# Redesigning a minibinder against a RelE family toxin

The starting design is a helical minibinder of 91 residues, set against the RelE family toxin of a toxin-antitoxin system from the Parcubacteria group. All structures and binding outcomes here are computed, and none has been checked by experiment.

Target sequence: MFMGYQYKTFFFGNVKEFINSLSLKDQEKVIGAATTLGNGEFRSVSVKQLKGELKELRVKRYRLIFFIHTNTICFIRIFIKKSQKTPKNEIELAEKIYKLYTNK

Starting design: HLSKKIKKLVKKALKFLKEAQKKAEKKPGTPEIILVRKFAKKAIKIVEKAEEVSEEKFEKRLEKLLAKARKHKGLEEIIEIMSVIIEYLAN

In silico complex, binder last:
């Protein structure tokens, strides 16, 4: 039984290209986790709050920065984990993308 | 003619591109930094003239520059700014 709020999911072009470069197995895991978020099942996946409206979806060695705008989950950055902390430059870039996309 | 929402986006994107250009101009001119300056300048020119061309031509110019920028490392900020505009135009 599906019980969560349903969100549209949207992958920015650079995120799409990164995912397409992965093995089919990793593609399925990343897309599967994103789909779970789209079904509103946030507790079924690993999500970390970053800064303000920015969140991080954690899937294997991959990290996806996203925000929710209206009814859409927007995945704006993807990178491979190199440390437990999200790189400062990724957060700064994600903040600019968020401000541009949401007109804030 | 651009919609009111896209005009606001373009104005803010132009501000961010000029800030990126300014930052790159203050750094030593390594090959990577020279590319940032080059692509920032080109992106600024396209975005500044957004209202002088059709929305279709504006998008095409951005896509062309974006494809070139993606062949290099170090252009992530400029790439993402252009990408946001393209995503808006597609929706």

The binder faces the toxin mainly with its first and fourth helices. Its Leu9, Lys12, Phe16, Ile81 and Val84 gather around Leu100 on a target helix. Nearby, binder Glu77 forms a salt bridge with target Lys96, binder Glu80 with target Arg77, and Arg70, on the binder's third helix, with target Glu17. Each step alters the parent sequence, meaning the best design so far.

Step 1. Glu76 to Phe and Glu77 to Phe, on the fourth helix, are predicted to impair binding. Glu76 only brushes target Arg77 and Leu93, while Glu77 rests on Leu93 and pairs with Lys96. The variant has no reliable pose, perhaps because two bulky rings suit this partly charged patch poorly.

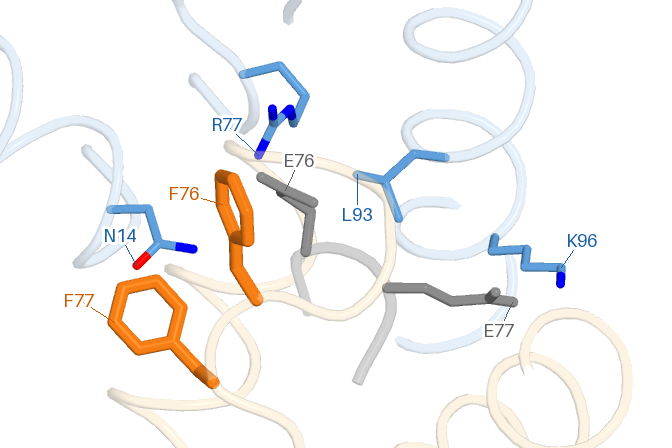
Glu76 to Phe and Glu77 to Phe overlaid on the parent's pose, with old side chains gray, new ones orange, and target Asn14, Arg77, Leu93 and Lys96 blue. In every panel, a dashed line is a polar contact in that particular model; only those that persist from model to model count as bonds in the text.

Step 2. Lys5 to Arg and Asn91 to Leu leave the ranking about the same. Both sit at the fringe: Arg5 grazes target His69 as well as Asn103, and Leu91 keeps a faint touch on target Tyr101 but leaves Phe10. Neither change is kept.

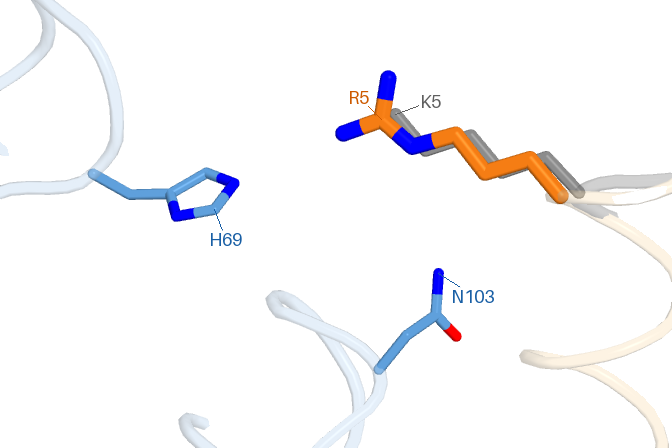
Lys5 to Arg beside target His69 and Asn103.

Step 3. With Leu9 to Thr and Arg70 to Phe, predicted affinity falls sharply, and the binder cannot be placed with confidence. Threonine offers target Leu100 less hydrophobic surface than leucine does, and phenylalanine cannot replace the salt bridge to target Glu17. Either could be responsible.

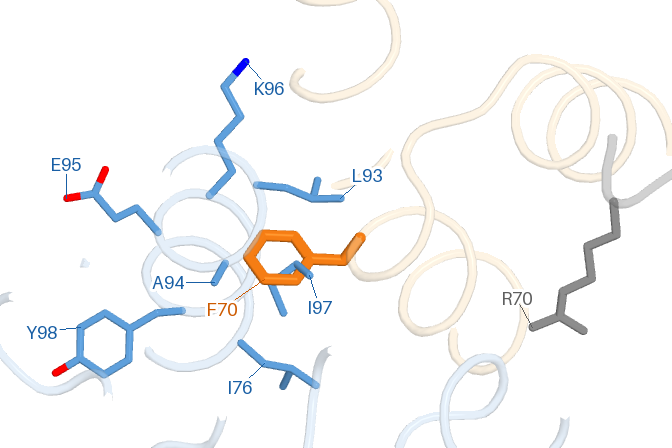
Arg70 to Phe overlaid on the parent's pose, with target Ile76 and Leu93 through Tyr98.

Step 4. Lys5 to His and Phe16 to Tyr make little difference to predicted binding, so the parent sequence stays. His5 loses a marginal contact with target Asn103. Tyr16 lies against target Lys96 and Leu100 as phenylalanine does, suggesting that either ring serves.

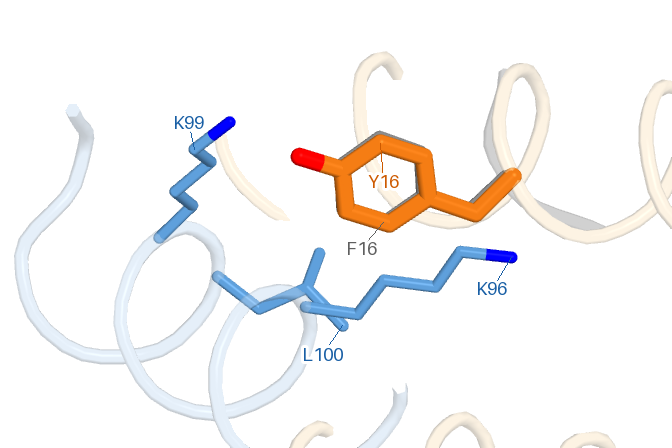
Phe16 to Tyr beside target Lys96, Lys99 and Leu100.

Step 5. The combination of Phe16 to Arg, Glu77 to Asp and Asn91 to Leu ranks far worse and yields no dependable pose. Arginine replaces a ring covering target Leu100 with a positive charge near target Lys96, a plausible penalty. The shorter Asp77 may also struggle to reach that lysine.

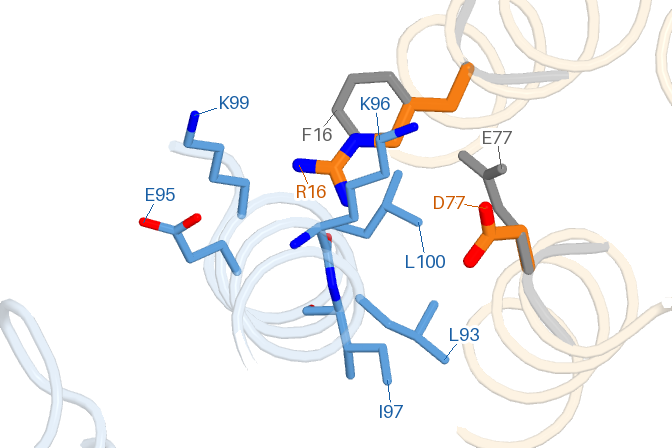
Phe16 to Arg and Glu77 to Asp overlaid on the parent's pose, near target Leu93, Lys96 and Leu100.

Step 6. Glu80 to Gly and Ser83 to Asp, on the fourth helix, are predicted to improve binding. Glycine gives up Glu80's hydrogen bond to target Asn14, its salt bridge to Arg77 and nearly all its packing. Binder Arg70 also loses its salt bridge. But Asp83 hydrogen bonds to the backbone of target Asn14, where serine has no steady contact. Clearing space at position 80 may help it get there, and both changes enter the parent sequence.

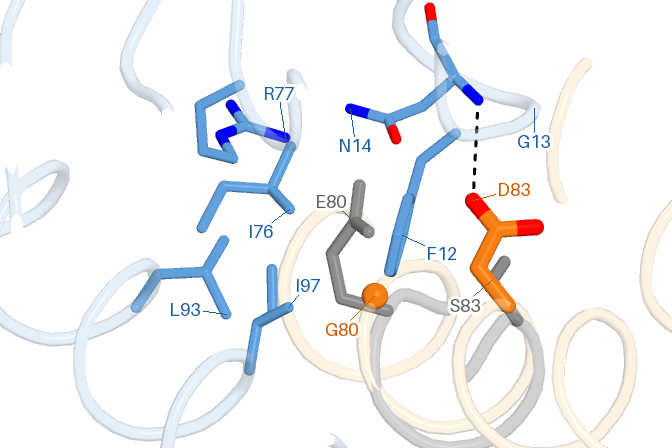
Glu80 to Gly and Ser83 to Asp near target Gly13, Asn14, Arg77 and Ile97.

Step 7. After Ile81 to Trp and Asp83 to Pro, the design is predicted to bind far worse, and its placement is uncertain. Tryptophan may be too large for isoleucine's spot against target Leu100. Proline removes the side chain that bonds to target Asn14 and tends to disrupt helices.

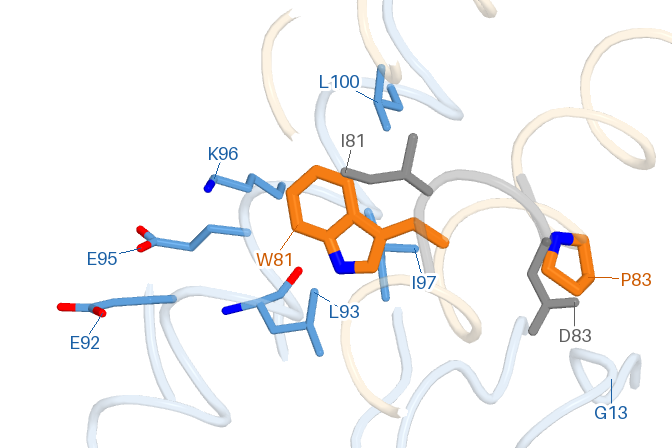
Ile81 to Trp and Asp83 to Pro overlaid on the parent's pose, with target Gly13, Leu93, Ile97 and Leu100.

Step 8. Phe16 to Lys with Gly80 to Glu ranks far worse, with no trustworthy pose. Glu80 restores a long side chain where glycine only skims target Ile97. Lys16, like the earlier arginine, may both cover target Leu100 poorly and repel target Lys96.

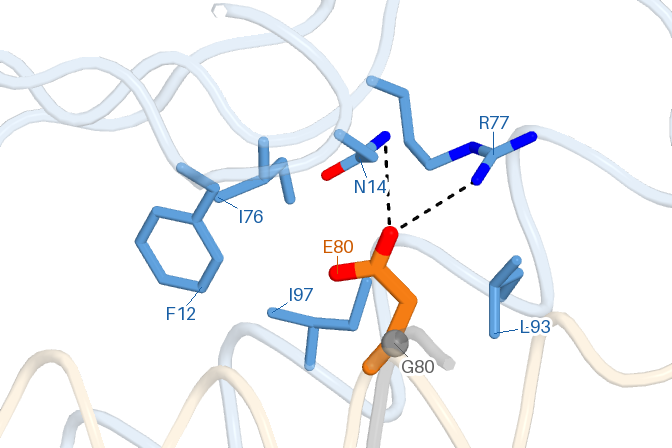
Gly80 to Glu near target Asn14, Arg77, Leu93 and Ile97.

Step 9. Lys8 to Asp, Leu9 to Glu and Glu77 to Asp are predicted to impair binding severely. In the parent sequence, these positions respectively graze target Asn103, press on Leu100 and pair with Lys96. No clear pose emerges, but burying a charge in Leu9's place is a likely cost.

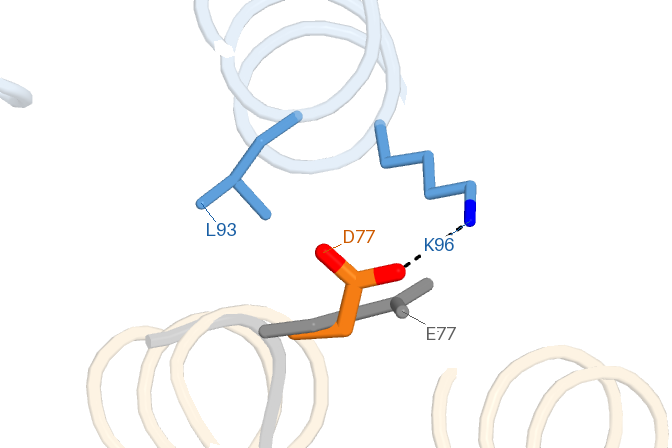
Glu77 to Asp beside target Leu93 and Lys96.

Step 10. With Lys12 to Met, Ile79 to Ser and Asn91 to Gln, predicted affinity rises. Met12 keeps the contact with target Leu100 and adds Lys99, which a neutral side chain may approach more easily. Gln91 gains a hydrogen bond to target Tyr101, while Ser79, like isoleucine, only brushes Asn14. Binder Arg70 now bonds to target Asn14, and binder Asp83 to the backbone of target Gly13. All three changes carry forward.

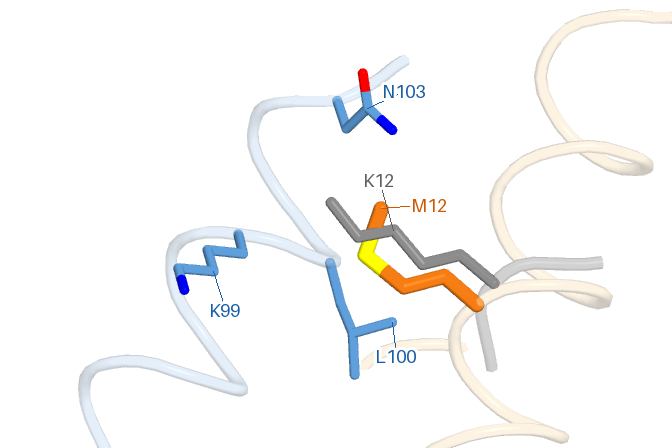
Lys12 to Met beside target Lys99, Leu100 and Asn103.

Step 11. Leu66 to Pro with Glu76 to Gln ranks worse. Position 76 trades its packing against target Arg77 for glancing contacts, and binder Arg70 loses its hold on target Gly13, Asn14 and Glu17. Proline, one turn from Arg70, may distort the third helix.

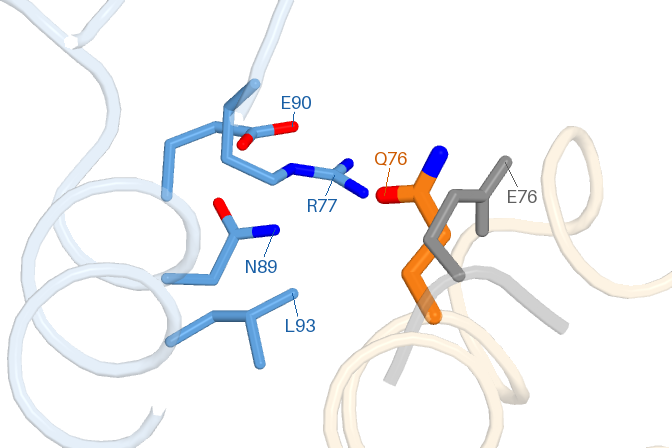
Glu76 to Gln near target Arg77, Asn89, Glu90 and Leu93.

Step 12. Asp83 to Ser and Gln91 to His lower predicted affinity. Ser83 lacks aspartate's hydrogen bonds to the target backbone at Gly13 and Asn14, and His91 leans on target Phe10 instead of bonding to Tyr101. These lost polar contacts probably contribute.

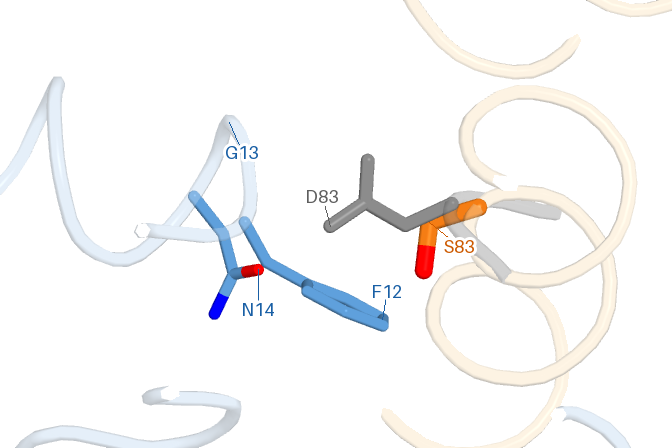
Asp83 to Ser beside target Phe12, Gly13 and Asn14.

Step 13. Met12 to Lys, Asp83 to Ser and Gln91 to Asn, all reversions, give a design predicted to bind worse. Lys12 bonds to the backbone of target Lys104 but stops packing against Lys99, and Asn91 swaps target Tyr101 for Phe10. Ser83 makes no steady contact, again leaving the target backbone without its acidic partner.

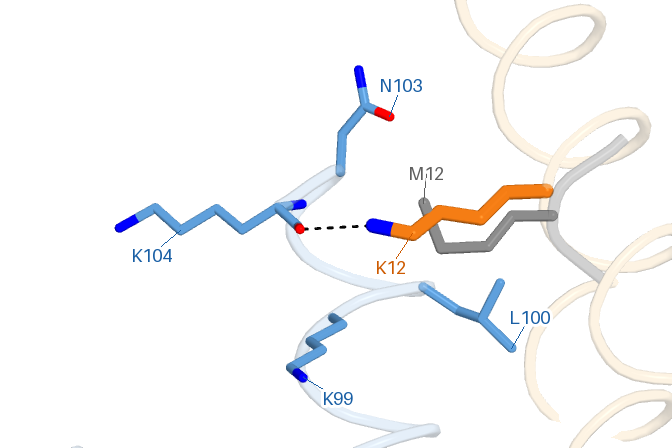
Met12 to Lys near target Lys99, Leu100, Asn103 and Lys104.

Step 14. Gln21 to Leu and Met82 to Leu are predicted to improve binding greatly, and both join the parent sequence. Neither position touches the target steadily before or after, so direct contacts do not explain the gain. The leucines may adjust how the binder's helices sit together. Elsewhere, binder Ser79 gains a backbone hydrogen bond to target Asn14 and binder Asp83 settles against target Gly13, though some contacts go, including Gln91's bond to target Tyr101.

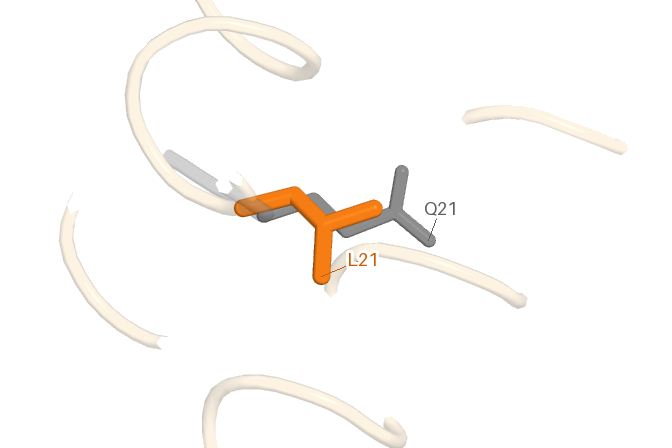
Gln21 to Leu, with no target residue near enough to draw.

Step 15. With Met12 to Asp and Gly80 to Gln, the design ranks worse. The short, charged Asp12 scarcely reaches target Lys99 and Leu100. Gln80 packs well and bonds to target Asn14, Arg77 and the Ile76 backbone, yet binder Ser79 loses its bonds to Asn14. New contacts at one position may come at a neighbor's expense.

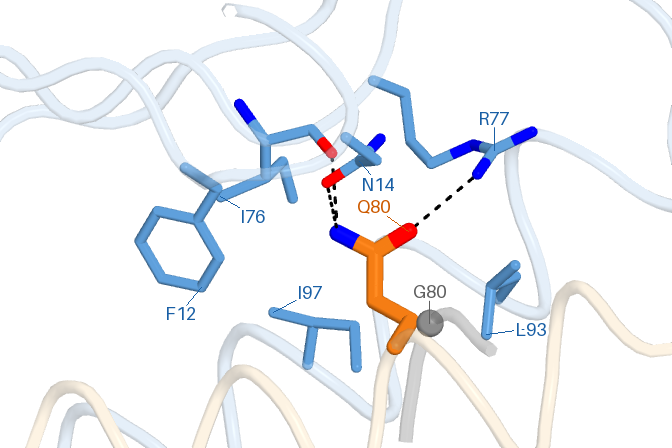
Gly80 to Gln among target Asn14, Ile76, Arg77, Leu93 and Ile97.

Step 16. Glu76 to Leu and Gln91 to Asn bring a steep fall in predicted affinity. Leu76 lies against target Arg77 but cannot complement its charge, and the shorter Asn91 no longer rests on target Tyr101. Binder Arg70 and the Ser79 backbone also lose bonds to target Asn14, suggesting a wider shift.

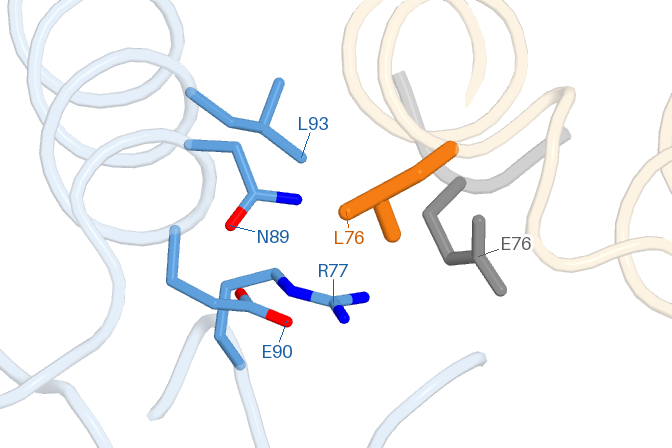
Glu76 to Leu near target Arg77, Asn89, Glu90 and Leu93.

Step 17. A variant with Met12 to Lys and Asp83 to Ser is predicted to bind far worse. Lys12 again exchanges target Lys99 for the Lys104 backbone. Ser83 drops the bonds to target Gly13 and Asn14, and binder Arg70 and Ser79 lose theirs to Asn14, although Arg70 regains its salt bridge. The bonds around Asn14 appear to work as a network.

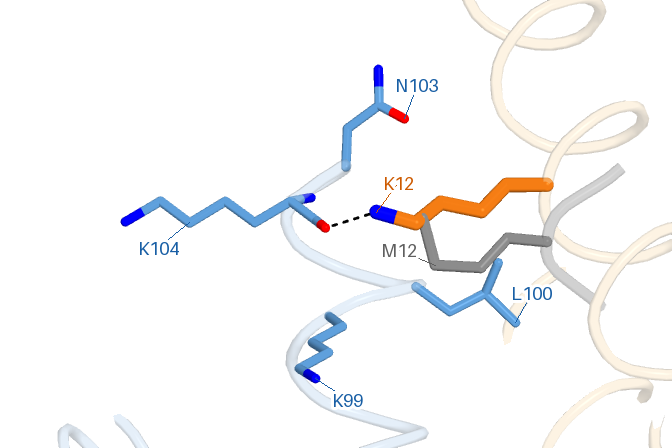
Met12 to Lys beside target Lys99, Leu100, Asn103 and Lys104.

Step 18. Glu77 to Val and Glu87 to Gln leave predicted affinity roughly unchanged and are not kept. Val77 forfeits the salt bridge to target Lys96. Gln87 stays against target Phe10 and Phe12 but loses the bond to the Gly13 backbone. Neither lost interaction seems essential here.

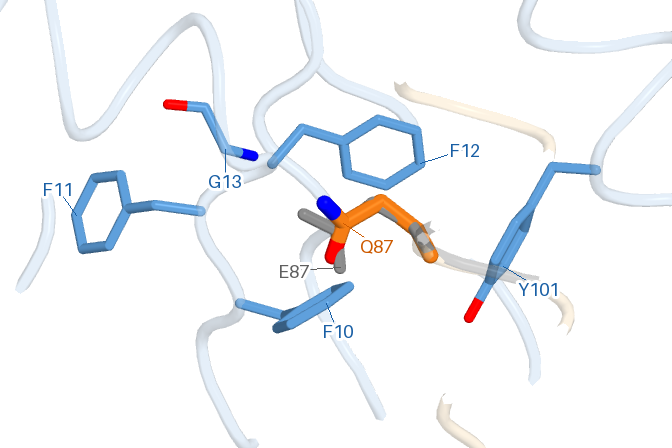
Glu87 to Gln near target Phe10, Phe12, Gly13 and Tyr101.

Step 19. Ile6 to Val with Val84 to Ala ranks better, and both are kept. Position 6 has no steady target contact either way. Ala84 retains target Ile97 and Leu100 while releasing Phe12 and Tyr101. The smaller side chains may let the binder sit closer, since its Met12, Glu87 and Tyr88 gain packing against target Lys104, Tyr101 and Asn103, respectively.

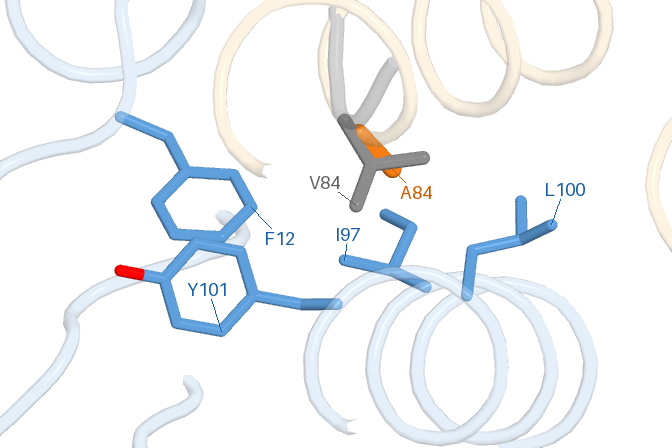
Val84 to Ala among target Phe12, Ile97, Leu100 and Tyr101.

The best design combines the changes from steps 6, 10, 14 and 19. It ranks far better than the start, with a confidently predicted interface.

Final design: HLSKKVKKLVKMALKFLKEALKKAEKKPGTPEIILVRKFAKKAIKIVEKAEEVSEEKFEKRLEKLLAKARKHKGLEEISGILDAIIEYLAQ

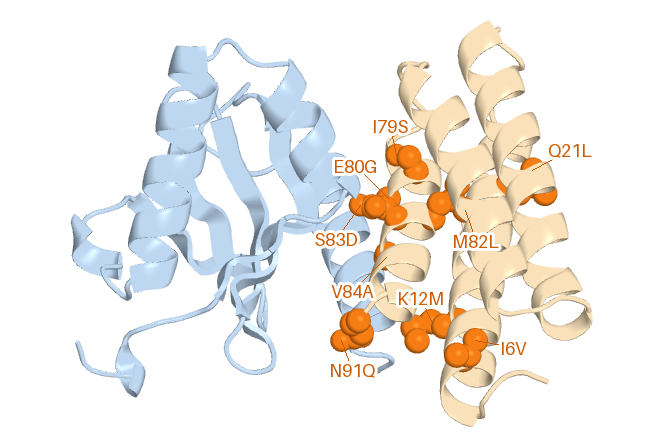
The final complex, with the target pale blue, the binder pale orange and side chains that differ from the start as orange spheres.

Against this target, the predictions favor a hydrophobic cover for Leu100, built from binder Leu9, Met12, Ile81, a small Ala84 and an aromatic ring at position 16. They also favor a polar network at target Gly13 and Asn14, with binder Asp83 bonding to the backbone, Ser79 and Arg70 bonding to Asn14, and Gly80 leaving room. Binder Glu87, Tyr88 and Gln91 complete the interface around target Tyr101, while leucines at 21 and 82 help as a pair without contacting the target.

Because the changes come in groups, individual preferences are inferences. With that caution, the predictions argue against polar or charged replacements for binder Leu9, charges at 12 and 16, serine at 83, long side chains at 80, tryptophan at 81, hydrophobic residues at 76 and proline within the helices.